# Nanobody design against a glycosyl transferase family 28 domain protein

The target was the glycosyl transferase family 28 C-terminal domain-containing protein from Alphaproteobacteria.

Target sequence: MILVTVGTQLPFDRLIRAVDAIAPQFDVPFFAQIGQGAYQPENMRWGATIPPSEFDDMMRDARLIVSHAGTGTFLTARRFGKPVVLFPRRAAFGEHRNDHQMATIGRLADIPGVIGAMDEADLAPALRQGLEQDMPAVSEDSDQRDAFLHALSDFMQTGKLAKAPS

Starting nanobody, numbered sequentially along the chain: DVQLVESGGGLVQAGGSLGLSCAASGTISNVKIMGWYRQAPGKQREMVATSLKNGGTYYADSAKGRFTISRDNAKNTVYLQMNSLKPEDTAVYYCNYWVNRGEGGGIDYWGQGTQVTVSS

All structures and effects on binding described here came from computational prediction, not from laboratory measurement.

1. Y58E/N100R was made on the starting design, which served as the first reference. In the binder's CDR2, Y58 lay against target D27, V28 and P29, while N100 in CDR3 only grazed target Q40 and W46. The variant was predicted to bind more loosely, and the reference stayed. No reliable pose emerged, so the new contacts could not be read. Glutamate at 58 would have brought a negative charge near target D27, a plausible liability, but its effect could not be separated from that of N100R.

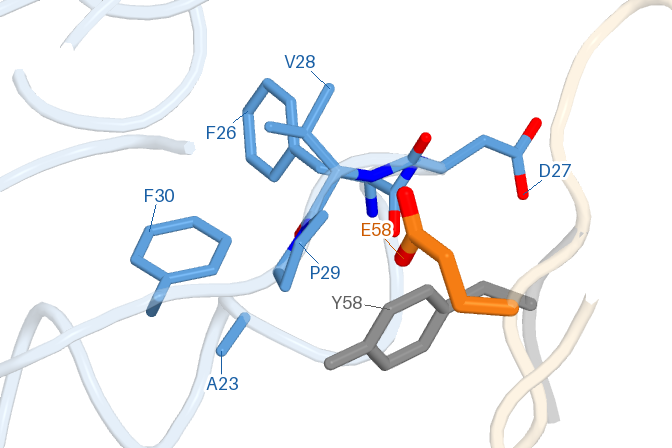
Y58E, with the variant laid onto the earlier design's pose near target D27, V28 and P29, showing the old side chain in gray, the new one in orange and target residues in blue. Only one of the repeated predictions is pictured each time, with dashes for its possible hydrogen bonds; the text goes by what most predictions agree on, which may be fewer bonds.

2. I33V/Y59F changed binder I33 in CDR1, which rested on target M44 and R45, and Y59 in CDR2, which brushed target D27. The result was a looser predicted binder than the reference and was set aside. Its placement on the target was uncertain. Each swap removed very little, a methyl group from isoleucine and a hydroxyl from tyrosine. Since I33 had the more substantial contact, lost packing there was a reasonable suspect, though neither swap was tested alone.

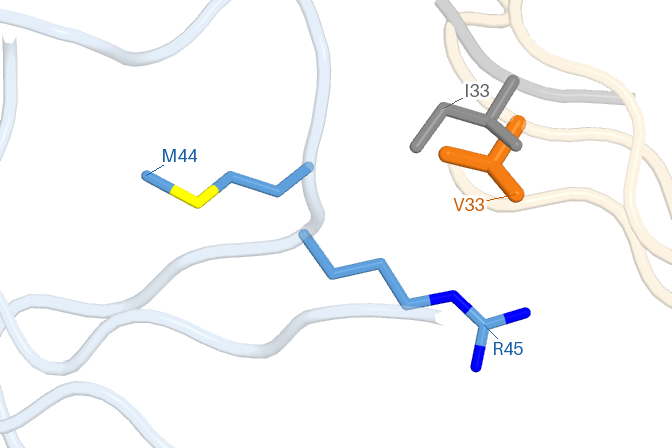
I33V in the binder, shown with target M44 and R45.

3. W98D replaced the CDR3 tryptophan that lay against target R45 and W46. Predicted affinity decreased, and the swap was dropped. The variant had no dependable pose. Aspartate might in principle have paired with R45, but it offered none of the broad, flat surface with which an indole ring can cover an arginine or another aromatic residue. The result suggested that this surface mattered more than an added opposite charge.

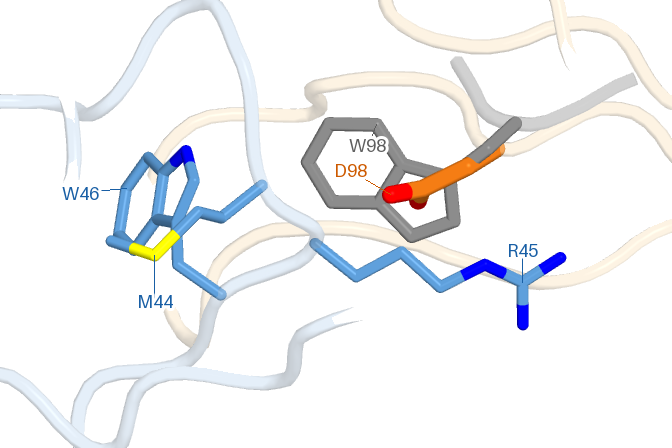
W98D in the binder, shown with target M44, R45 and W46.

4. N96E changed the residue at the base of CDR3 that hydrogen-bonded to target R45. With this swap the binder was predicted to hold the target more loosely, so the starting design remained the reference. Again the complex could not be modelled with confidence. Glutamate is longer than asparagine and may not have fitted the same geometry, and binder D108 already supplied a salt bridge to R45. As with W98D, another acid near this arginine brought no predicted benefit.

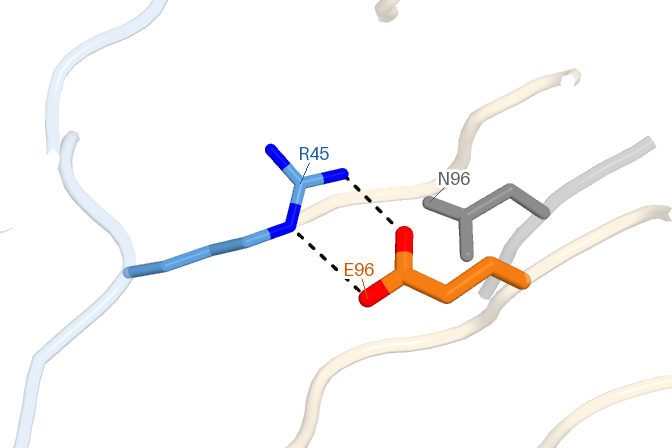
N96E in the binder, shown with target R45.

5. N54G/G56A altered the CDR2 loop, where binder N54 lightly touched target N43 and G56 had no persistent contact. This variant was a tighter predicted binder and became the reference. A56 now rested against target P24, G54 made no lasting contact, and binder N100 gained packing against target W46. The alanine methyl group probably suited the nonpolar proline ring, while glycine at 54 may have eased the turn of the loop. Either swap, or both, could have produced the gain.

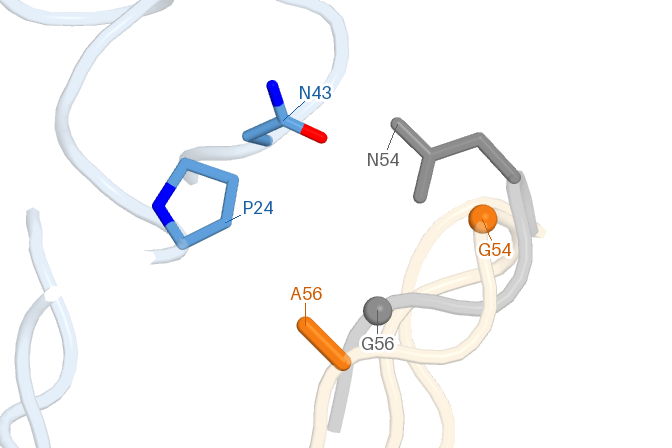
G56A and N54G in the binder, shown with target P24 and N43.

6. K32N replaced the CDR1 lysine that formed a salt bridge with target E42. The variant's predicted affinity increased, and it was carried forward as the reference. N32 only skimmed target P41 and E42, so the contacts did not explain the improvement. An exposed salt bridge can be worth little once the costs of shedding water and ordering a long side chain are paid, and that may have been the case here.

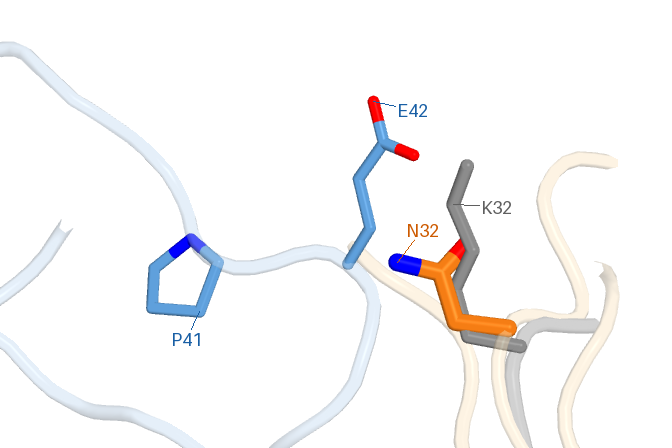
K32N in the binder, shown with target P41 and E42.

7. Y58N swapped out the CDR2 tyrosine lying across target D27, V28 and P29. The binder was predicted to grip the target more tightly, and this became the reference. N58 hydrogen-bonded to the backbone of target P24 and F26, and both packed against and hydrogen-bonded to D27. The backbone of binder Y59 also gained a hydrogen bond to D27. Binder I33 lost its packing against target R45, and binder N100 lost a hydrogen bond to target Q40. A short, neutral amide seemed to suit the exposed polar groups of this target loop better than a bulky ring.

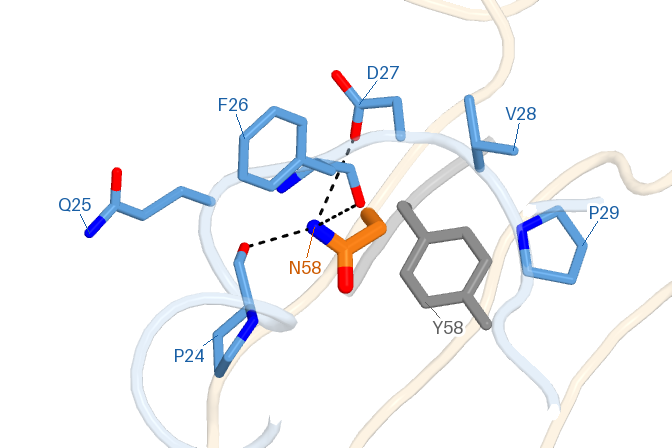
Y58N in the binder, shown with the target loop from P24 to P29.

8. I33F/E103R changed binder I33, which now rested only on target M44, and E103 in CDR3, which had no regular contact. The variant was a far looser predicted binder than the reference and was discarded. F33 spread over target N43, M44 and R45, R103 found no steady partner, and binder N100 regained its hydrogen bond to Q40. In CDR2, however, L52 lost its packing against target P24, and N58 lost both its bond to the P24 backbone and its packing against D27. The larger ring may have nudged CDR2 out of position, although this variant alone could not assign the cause.

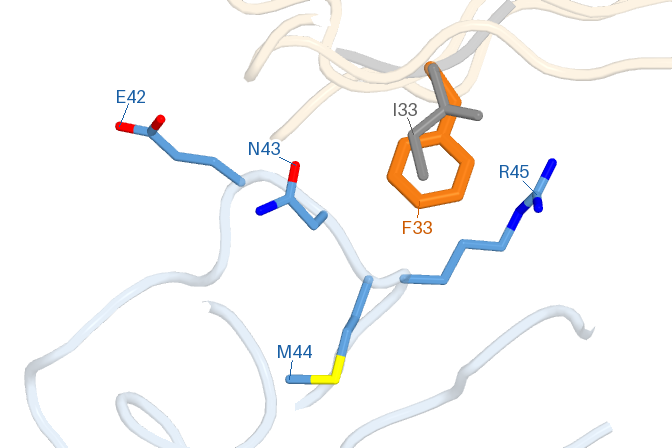
I33F from the paired variant, shown with target E42, N43, M44 and R45.

9. I33F was then made by itself, again replacing the isoleucine on target M44. Predicted affinity decreased, though less steeply than with the pair, and the reference was kept. F33 lay against target N43 and M44, so touching more of the target did not amount to a better fit. Together with the variant containing I33V, this suggested a site matched to the size and shape of isoleucine, with firmer evidence against the larger residue than against the smaller.

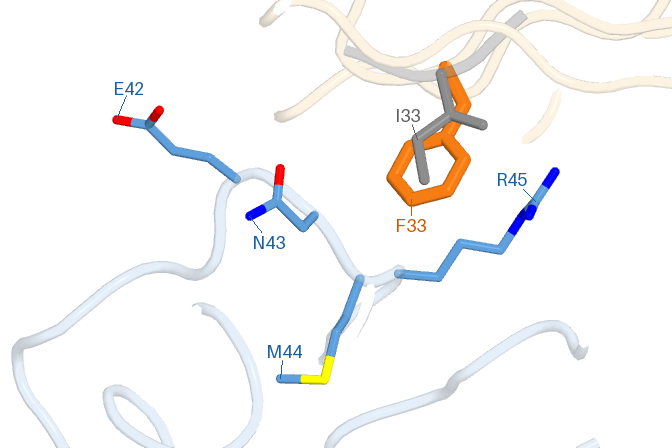
I33F as a single swap, shown with target E42, N43, M44 and R45.

10. E103R was also made alone, reversing the charge of a CDR3 residue with no steady target contact. The variant was predicted to bind about as well as the reference and was not adopted. R103 likewise stayed clear of the target, which probably explained the indifference to charge. Of the swaps in I33F/E103R, only I33F was thus unfavorable by itself, and the contacts did not establish why the pair fared so much worse.

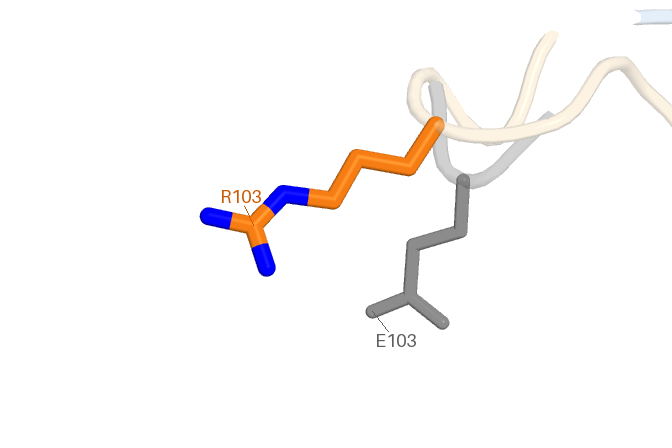
E103R in the binder, with no target residue close enough to be drawn.

11. N32G/G105N changed binder N32, in light contact with target P41 and E42, and G105 in CDR3, which grazed target W46 and G47. The result was a much looser predicted binder, and the reference stood. G32 still brushed E42, while N105 settled against G47 and hydrogen-bonded to the backbone of target A48 and T49. Binder I33 regained target R45, and binder N100 bonded to the W46 backbone. Elsewhere, binder M47 lost target P29, and binder L52 and N58 lost their contacts with P24. The new CDR3 contacts may have come at the expense of the CDR2 side, or glycine may have loosened CDR1; the swaps were not separated.

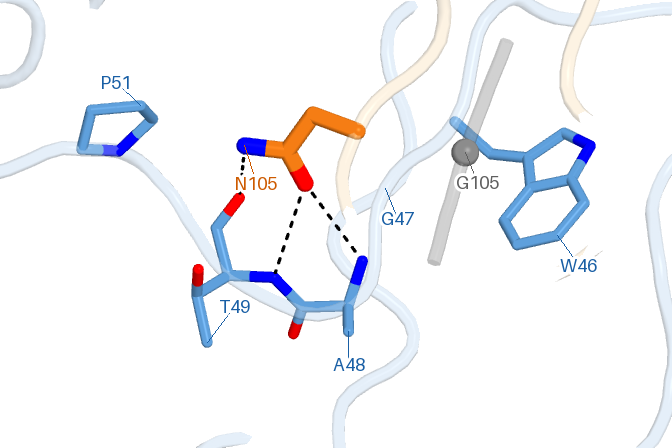
G105N in the binder, shown with target W46, G47, A48, T49 and P51.

12. L52A/G102A changed binder L52 in CDR2, which sat against target P24 and N43, and G102 in CDR3, which skimmed target Q40 and W46. Predicted affinity increased, and the variant became the reference. A52 kept the N43 contact, and A102 only brushed Q40. Binder N32 now hydrogen-bonded to the backbone of target P41 and packed against E42, and I33 again reached R45. Binder M47 lost target P29, while N58 gave up its P24 bond and D27 packing, now engaging the V28 backbone and P29. Losing contacts with P24 was therefore not always costly. The smaller residue at 52 may have let the binder settle closer to target P41 through R45, but G102A could also have contributed.

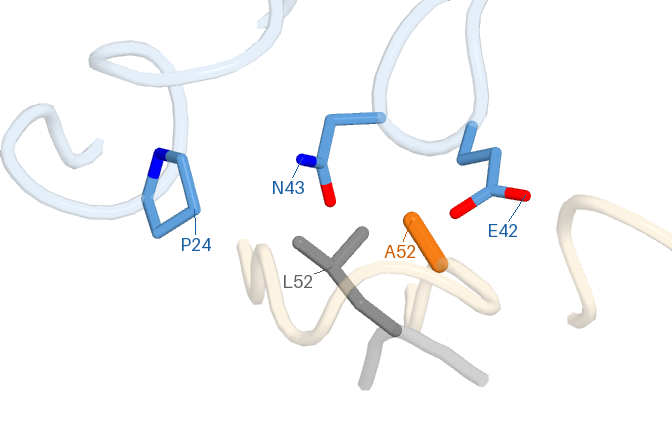
L52A in the binder, shown with target P24, E42 and N43.

13. N32R/D108Q replaced binder N32, which bonded to the target P41 backbone and lay against E42, and D108 in CDR3, which formed a salt bridge with target R45. The variant was predicted to bind far more loosely and was not kept. No trustworthy pose was obtained. Glutamine removed the charge that paired with R45, and arginine put a long, charged side chain where a compact amide had fitted. Both were plausible causes, and any attraction between R32 and target E42 apparently failed to compensate.

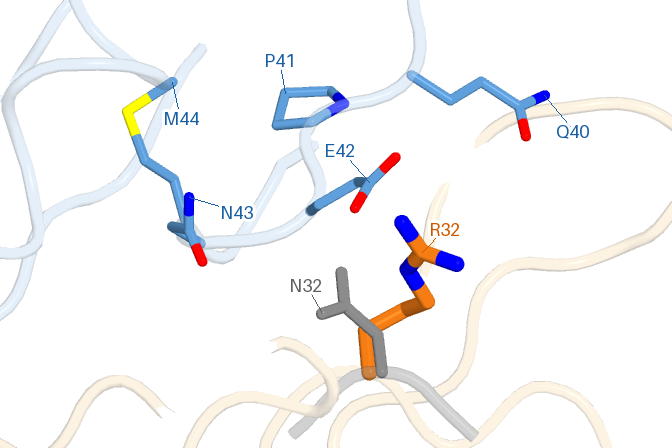
N32R in the binder, shown with target residues Q40 to M44.

14. N58D/G104A changed binder N58, which hydrogen-bonded to the target V28 backbone and rested on P29, and G104 in CDR3, which lightly touched target W46, G47 and A48. This was a looser predicted binder than the reference, which was retained. D58 kept the contacts of asparagine but placed its negative charge close to target D27, while A104 touched the same residues as lightly as glycine had. Repulsion was the likelier explanation and agreed with the variant containing Y58E, although neither acid was tested alone.

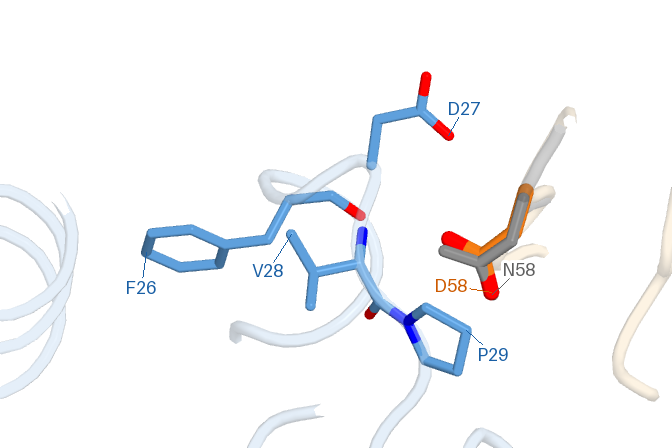
N58D in the binder, shown with target F26, D27, V28 and P29.

15. R101L/G104S changed two CDR3 residues: R101, whose backbone hydrogen-bonded to target Q40, and G104, which grazed target W46, G47 and A48. Predicted affinity was roughly maintained, and the reference did not change. L101 only brushed Q40 and W46, while S104 formed a backbone-to-backbone hydrogen bond with A48. The lost and gained bonds may have offset each other, or neither may have mattered much in this glycine-rich, probably flexible loop.

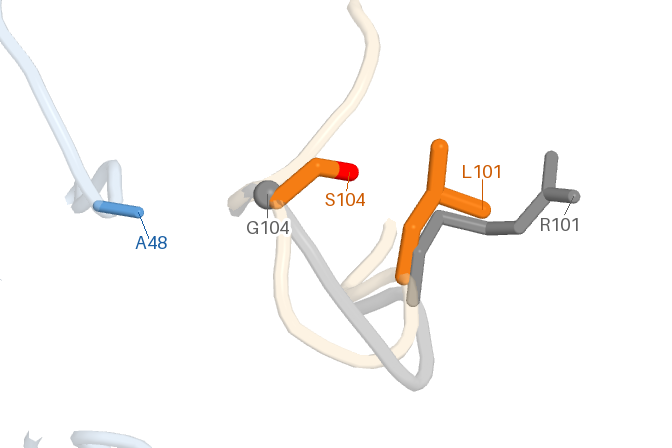
G104S and R101L in the binder, shown with target A48.

The best design overall was variant 12, which carried K32N/L52A/N54G/G56A/Y58N/G102A. It was predicted to bind far better than the starting nanobody, and its interface was modelled with confidence.

Final sequence: DVQLVESGGGLVQAGGSLGLSCAASGTISNVNIMGWYRQAPGKQREMVATSAKGGATNYADSAKGRFTISRDNAKNTVYLQMNSLKPEDTAVYYCNYWVNRAEGGGIDYWGQGTQVTVSS

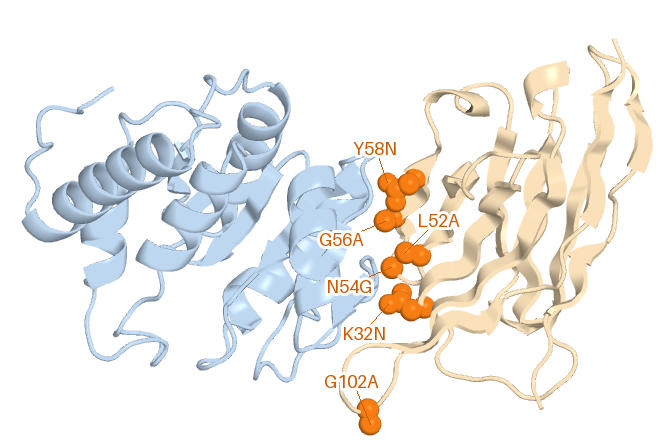
The whole final complex, with the target in pale blue, the binder in pale orange and side chains that differ from the start as orange spheres.

The predictions favored a binder that surrounded target R45 with varied chemistry: the aromatic face of W98, hydrogen bonds from N96 and framework Y37, a salt bridge from D108, and the branched side chain of I33, which also covered M44. Along target P41 to N43, they favored a neutral amide at binder 32 and a compact CDR2, with alanines at 52 and 56 and glycine at 54, though these last three all arrived in paired swaps. In the final model, the backbone of binder residues 53 to 56 hydrogen-bonded to target E42 and N43, and A56 rested on P24. At target D27 to P29, the preferred residue at binder 58 was a short, uncharged asparagine, supported by the Y59 backbone and a salt bridge from framework K64 to D27.

The predictions disfavored acids at binder 96 and 98 and phenylalanine at 33. On the weaker evidence of paired swaps, they also argued against an acid at 58, trimming I33, putting glycine or arginine at 32, and neutralizing D108. Binder 103 tolerated either charge. Throughout, the predictions favored close fit and well-placed hydrogen bonds over added bulk or extra charge pairs.